Redesigning a minibinder for dihydrofolate reductase

The target is dihydrofolate reductase from Gammaproteobacteria: MRIAMIAAMANNRVIGKNNQMPWHLPADLKHFKKVTLGKPVIMGRKTYQSIGKALPGRRNIVISRQSGALSTDADWVQSIEQAFALVKHEDEVMVIGGAEIYRQVLPLADTLYITDIDLSVEGDAFFPDYSKAANWLEVASESHPPDPQNPHSYHFRTLNRE

The starting design is an 84-residue minibinder: DDDDMKYFHVVGYVEDEDGNEYRAEFDMTAMNMGIDPDDIDWYFVAHLAKVYDEDGEEVKEKPMKAIFKKHEEIKDELKEEAAQ

In silico complex, binder last:
């Protein structure tokens, strides 16, 4: 089983402010769907609440320390270990956030799907400093200039743990 | 592919708990997250672009509770529009 993390971030690894993404980048939504479709997705409770429902075409697993499921459209577990036990037979599993879940999974991650957004913005949530946690090999990179719907340049990067 | 995306710029008026009125501008995207033509599932993301007070001045400290409520109202209206 390959453990992958997917995240979009602004400069200095900002991923959120006030429980929201501090940018509007529809191209990243399309990329997110393309990368995650047909694969299990694992997320924290706050990320599930921000999305509002289970993502279709994917098994949704939500980690929450609180007892009781918020919904029946996802599998609710209390730990990362329980989440991985549910999907241990899958070829690749996708961790989609938030900041605390990324931090716990990073030591185990085999692959990072990163969107680097050329934007400097204040944030209160950050992707962990992955460059200090391991050596990463960039195996794919795709760069895009701004366009009318996407007001920043952005870079889709795939990194594998060496 | 682009047929899976709809884009909206929306203006909403919100009121905080003290009765102060604000004009909020949103950039919204609807993406069809469904996986086949018969399983359409619109996912909405909003970015709060700018907020203005009653004097027309852009505010730094935004009434986020009222803004989130307005965001959900706009999303519900756009879901109905997108379903047509």
């Amino acid at each position: 089983m390959r453990i992958a993390m997917i995240a979009a971030m602004a400069n200095n690894r900002v991923i959120g402010k006030n429980n929201q993404m501090p940018w509007h980048l529809p191209a990243d939504l399309k990329h997110f769907k393309k990368v995650t479709l047909g694969k299990p997705v694992i997320m924290g409770r706050k990320t599930y609440q921000s999305i509002g429902k289970a993502l279709p075409g994917r098994r949704n697993i939500v980690i929450s320390r609180q007892s009781g499921a918020l919904s029946t459209d996802a599998d609710w577990v209390q730990s990362i270990e329980q989440a991985f036990a549910l999907v241990k037979h899958e070829d690749e599993v996708m961790v989609i956030g938030g900041a605390e879940i990324y931090r716990q999974v990073l030591p185990l991650a085999d692959t990072l799907y990163i969107t680097d957004i050329d934007l400097s913005v204040e944030g209160d949530a950050f992707f962990p400093d992955y460059s200090k946690a391991a050596n990463w090999l960039e195996v794919a990179s795709e760069s895009h200039p701004p366009d009318p719907q996407n007001p920043h340049s952005y870079h889709f990067r795939t990194l594998n743990r060496e | 592919d682009d047929d899976d995306m709809k884009y909206f710029h929306v203006v909403g008026y919100v009121e905080d708990e003290d009765g102060n009125e604000y004009r909020a501008e949103f950039d919204m995207t609807a993406m069809n997250m469904g996986i086949d033509p018969d399983d359409i599932d619109w996912y909405f993301v909003a970015h709060l672009a700018k907020v203005y007070d009653e004097d027309g001045e852009e505010v730094k400290e935004k009434p986020m509770k009222a803004i989130f409520k307005k965001h959900e109202e706009i999303k519900d209206e756009l879901k109905e529009e997108a379903a047509q």

Every structure and binding outcome here is a computed prediction, and nothing has been measured.

Problem: What does M33R, in a binder loop, do to the starting design?

Solution: It gives a predicted loss. Arginine puts a positive charge where methionine offers a flexible, greasy chain. Neither design can be placed on the target with confidence, so there are no reliable contacts to explain the difference. The starting design remains the running best.

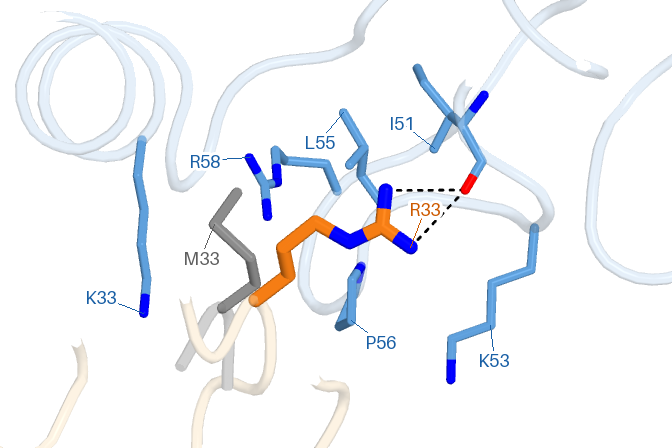
M33R near target K33, L55, P56 and R58, with the old side chain in gray, the new one in orange and target residues in blue. Here and below, any dashes link polar atoms that lie close in one sampled model; only those that persist from model to model count as bonds in the text.

Problem: How does the design respond to M64Y, in the binder's first helix?

Solution: Predicted binding falls. Tyrosine is bulkier and stiffer than methionine, but the binding position is uncertain with either residue, which leaves the cause open. M64 stays.

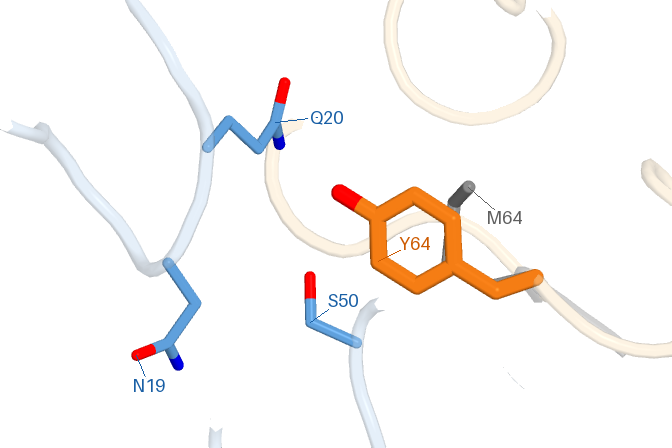
M64Y with target N19, Q20 and S50, the old binder laid onto the new pose.

Problem: What happens with H71Q, farther along the same helix?

Solution: The result is a predicted gain. The binder now takes up a credible position on the target, with its new glutamine just brushing target Q20. A flexible amide that can both donate and accept hydrogen bonds may suit that polar loop, although so light a touch hardly explains the whole change. H71Q is carried forward in the new running best.

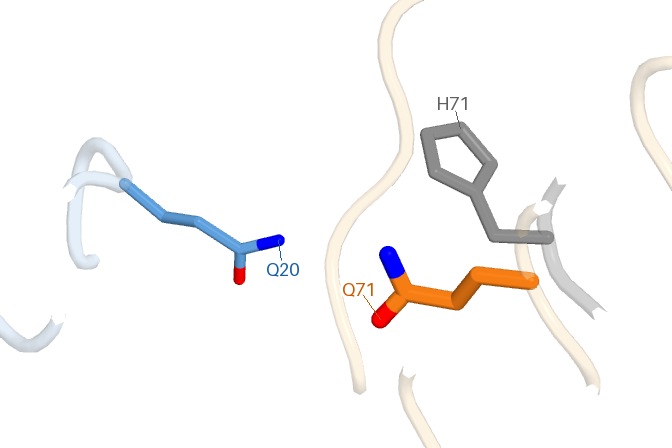
H71Q beside target Q20.

Problem: How do D2E, in the binder's opening loop, and Y43K, in its third strand, fare together?

Solution: The pair brings a large predicted loss, and the model no longer places the binder reliably. In the running best, binder D2 has no lasting contact with the target. Binder Y43, however, lies against target I51, K53, L55 and P56 and hydrogen-bonds to the backbone of A54. Lysine lacks a broad ring to cover this largely nonpolar patch and would bring a positive charge near target K53. That makes Y43K the likelier cause, though this variant cannot separate the two. Neither substitution is kept.

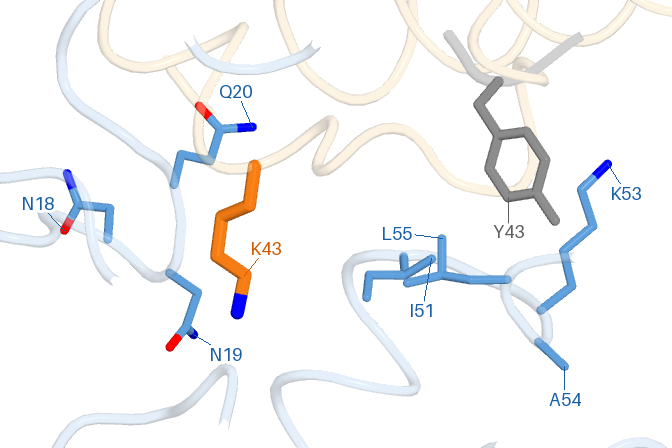
Y43K with target I51, K53, A54 and L55, the variant laid onto the earlier design's pose.

Problem: What comes of H47W, in the binder's third strand?

Solution: A predicted gain follows. The histidine rests on target P22, W23 and H24. Tryptophan gives up P22, keeps the other two and extends to M21, L25, P26 and L29. Its larger ring system probably buries more of this hydrophobic stretch, where a target loop runs into a helix.

Nearby, binder M33 picks up target L29, while binder T29 loses its hydrogen bond to target H24 and its packing against P26. The trade is favorable overall, and H47W joins H71Q in the running best.

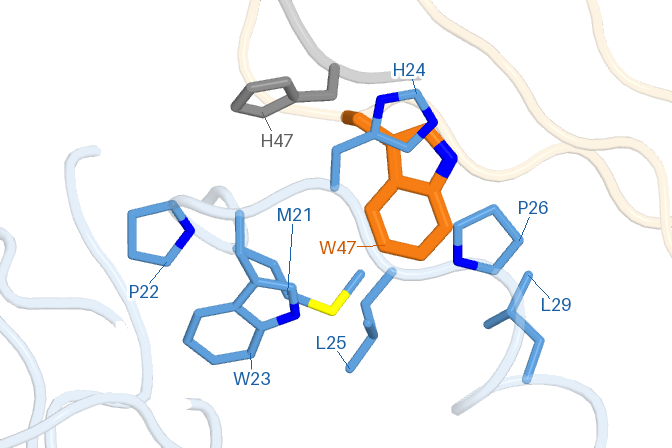
H47W among target M21, P22, W23, H24, L25, P26 and L29.

Problem: Where does D27L, in the binder's second strand, take the design?

Solution: It leads to a large predicted loss. The aspartate sits against target H24, whereas leucine only grazes it. A small, negatively charged side chain may be a better neighbor for histidine's polar ring than a branched hydrocarbon.

The effects also spread. Binder T29 recovers its contacts with target H24 and P26, but binder M33 leaves target L29 and L55 for K33, and binder Y43 loses target K53. D27 is retained.

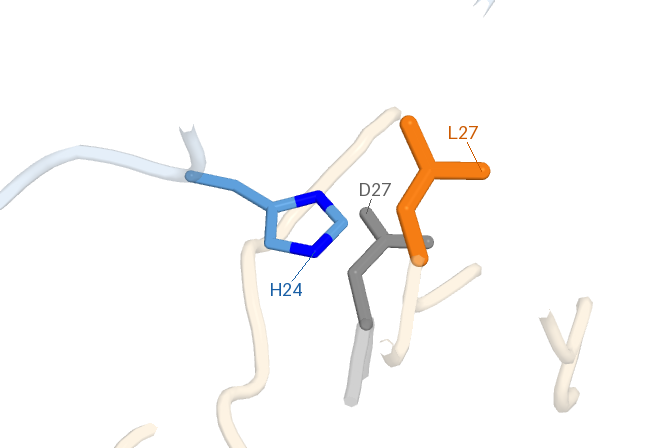
D27L next to target H24.

Problem: What is the effect of combining V45A, in the binder's third strand, with F68P, in its first helix?

Solution: Predicted binding drops sharply, and no dependable binding position remains. Before the change, binder V45 packs against target L29 and binder F68 against target Q20. Alanine shortens the reach toward the leucine, while proline removes an aromatic ring and tends to disrupt helices. Either or both could be responsible, and the running best is unchanged.

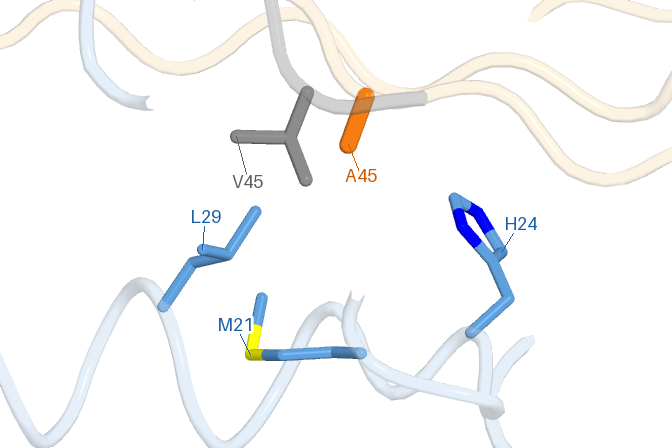
V45A with target M21, H24 and L29.

Problem: What is the effect of combining A46P, in the binder's third strand, with F68K, in its first helix?

Solution: This variant delivers a predicted gain. Binder A46 has no consistent target contact, and its proline replacement only skims target Q20. At binder position 68, phenylalanine's packing against Q20 gives way to a hydrogen bond from lysine to the backbone of target N18. Binder L48 also settles against target K17 and Q20 and forms a backbone-to-backbone hydrogen bond with M21.

Lysine's long reach plausibly suits this polar loop, and proline may restrain the binder's backbone near L48. Neither is tested alone, so the credit belongs to the pair. Both enter the running best, alongside H47W and H71Q.

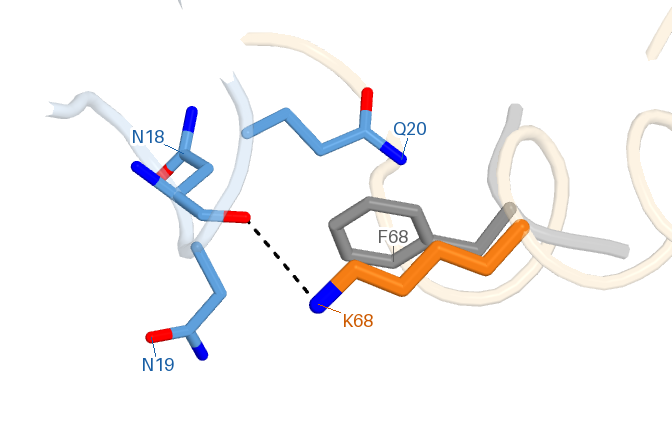
F68K beside target N18, N19 and Q20.

Problem: How does F8Y, in the binder's first strand, affect the design?

Solution: The added hydroxyl comes with a predicted loss. Neither ring keeps a steady contact with the target, yet packing disappears between binder M33 and target L55, binder Y43 and target A54, and binder L48 and target K17. The substitution may disturb the binder's own fold, but the contacts do not reveal how. F8 stays.

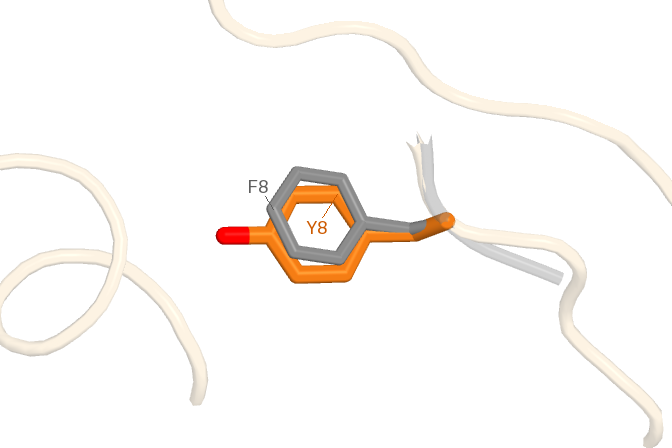
F8Y, with the old binder laid onto the new pose and no target residue close enough to be drawn.

Problem: What does Y7L do, one position earlier in that strand?

Solution: Predicted binding is essentially unchanged. Leucine rests against target P26 and Q149 just as tyrosine does, which suggests that nonpolar bulk is enough here without a ring or hydroxyl. The running best keeps Y7.

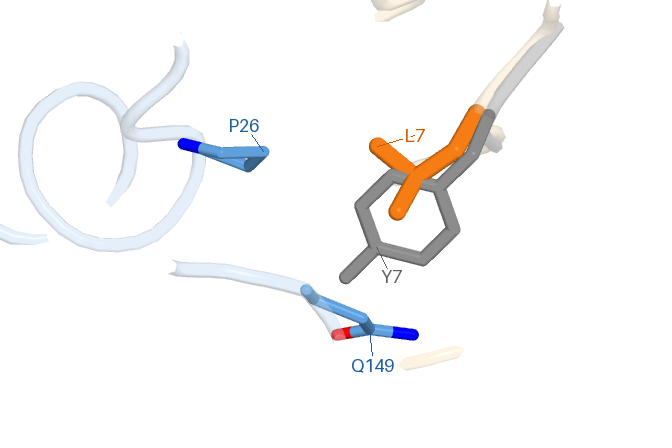
Y7L with target P26 and Q149.

Problem: How does the binder fare with Y43Q, in its third strand?

Solution: The predicted loss is large. Tyrosine covers target I51, K53, A54, L55 and P56 and hydrogen-bonds to the A54 backbone. Glutamine replaces all of that with a hydrogen bond to the backbone of target I51. A polar link apparently cannot make up for the surface the ring buries, and the substitution is dropped.

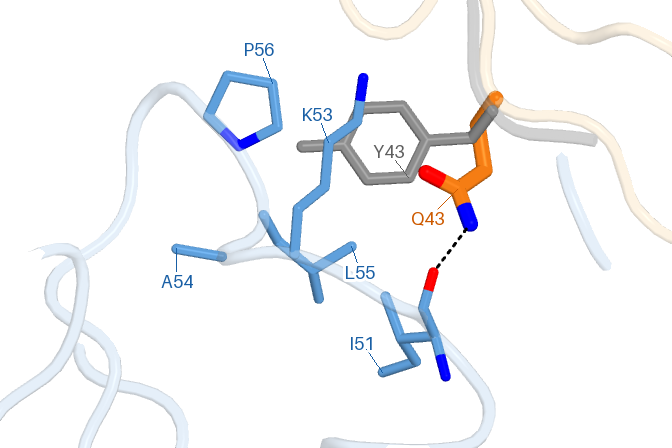
Y43Q with target I51, K53, A54, L55 and P56.

Problem: What about Y43T at the same position?

Solution: Threonine also produces a large predicted loss. It has a hydroxyl, but on a much shorter side chain that only grazes target K53 and P56, and the bond to the A54 backbone is gone. Binder M33 trades target L55 for F32 and K33, and binder I35 reaches target G57, without rescuing the variant. As with glutamine, the missing ring is the likely problem. Y43 remains.

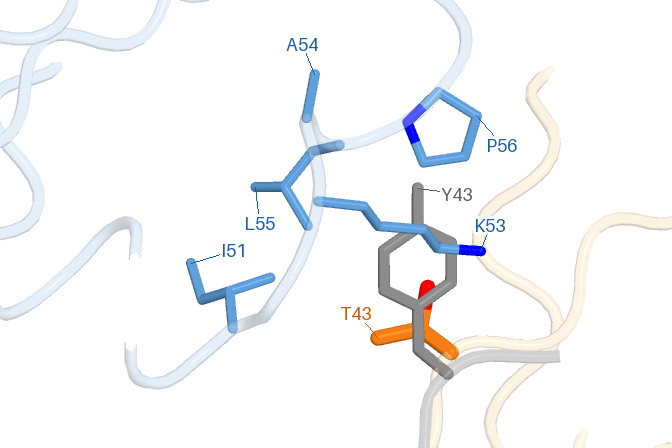
Y43T with target I51, K53, A54, L55 and P56.

Problem: What follows from V45P, in the binder's third strand?

Solution: The model predicts a large loss, and the binder shifts on the target. Valine packs against target L29, while proline meets target H24 instead. Binder T29 and Y43 also make new contacts with H24, and Y43 hydrogen-bonds to the backbone of target W23. Meanwhile, binder T29 lets go of target L29, and binder M31 loses target K30 and K33.

Valine favors strands, whereas proline lacks the backbone NH used in strand pairing. Together with the earlier variant containing V45A, this suggests that valine's shape helps seat the binder against the target helix. V45 is kept.

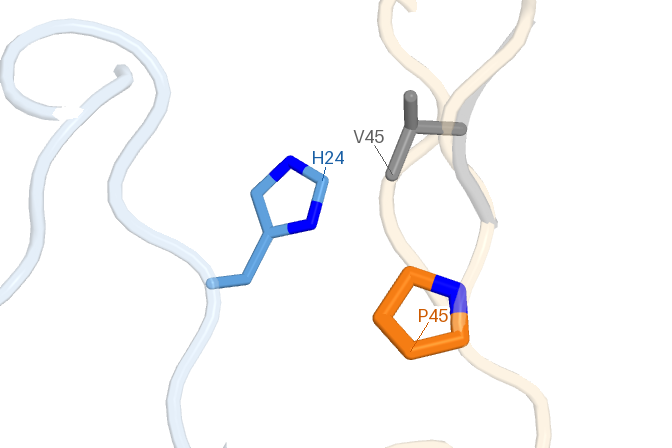
V45P near target H24, the old binder laid onto the new pose.

Problem: How do W42D, in a binder loop, and K68R, in the first helix, work out together?

Solution: They amount to a predicted loss. Their own contacts change little: aspartate grazes target K53 as tryptophan does, and arginine preserves lysine's hydrogen bond to the backbone of target N18. Elsewhere, binder L48 loses its packing against target K17 and its backbone bond with M21. Binder M33 gains target F32, but binder K79 comes close to target K53, placing two positive charges together. The looser hold on the loop and this repulsion could explain the loss, which cannot be assigned to either substitution. Both are discarded.

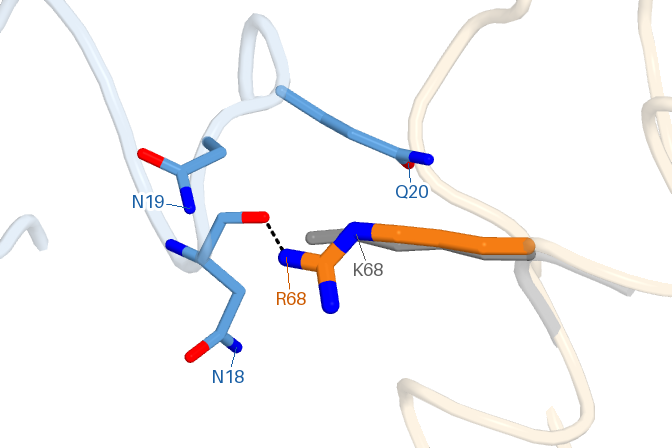
K68R beside target N18, N19 and Q20.

Problem: What happens when Y43Q, in the binder's third strand, is paired with L48E, in a binder loop?

Solution: The outcome is a large predicted loss. In place of tyrosine's broad contact, glutamine makes only glancing contact with target I51 and L55, and binder M33 also loses L55. At binder position 48, leucine lies against target K17, Q20 and P22 and bonds to M21 through its backbone, while glutamate retains only P22. Y43Q already causes a large predicted loss alone, so the separate cost of L48E is unknown. Neither is carried forward.

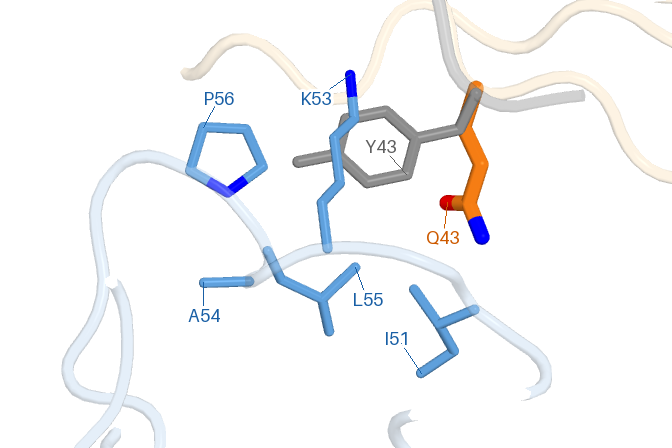
Y43Q, from the variant that also carries L48E, with target I51, K53, A54, L55 and P56.

The best design overall carries A46P, H47W, F68K and H71Q. It has a confidently modelled interface and a large predicted gain over the start.

Its sequence is: DDDDMKYFHVVGYVEDEDGNEYRAEFDMTAMNMGIDPDDIDWYFVPWLAKVYDEDGEEVKEKPMKAIKKKQEEIKDELKEEAAQ

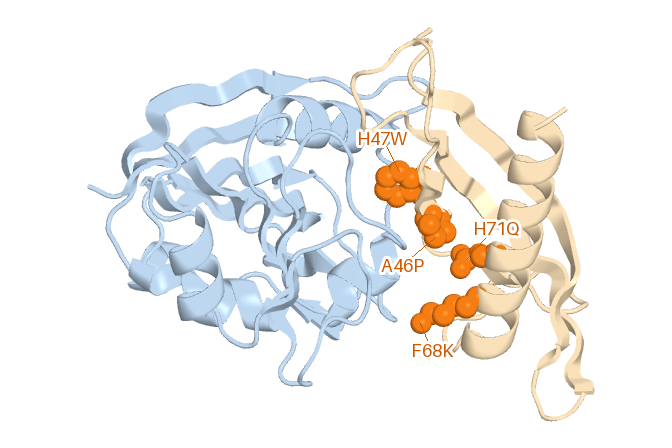
The whole final complex, with the target in pale blue, the binder in pale orange and the side chains that differ from the start as orange spheres.

The predictions favor a binder that presents large aromatic side chains to two patches on this target. Binder Y43 covers the target loop from I51 to P56 and bonds to its backbone, while binder W47 spreads over the target stretch from M21 to L29. Between them, binder V45 and M33 supply nonpolar packing against target L29. Binder D27 is preferred over leucine beside target H24, and binder position 7 accepts either tyrosine or leucine.

Along the target loop from K17 to P22, the favored arrangement combines packing and a backbone hydrogen bond from binder L48 with polar side chains that can reach the loop. Binder K68, introduced with P46, bonds to the target N18 backbone, and binder Q71 bonds to target Q20 in the final model. That model also has salt bridges from binder D4 to target K33 and from binder D41 to target K53, though neither position is tested.

The predictions argue against smaller polar residues at binder position 43, proline at 45, leucine at 27 and tyrosine at 8. More tentatively, they disfavor changes that loosen binder L48 from the target loop or bring a positive charge close to target K53.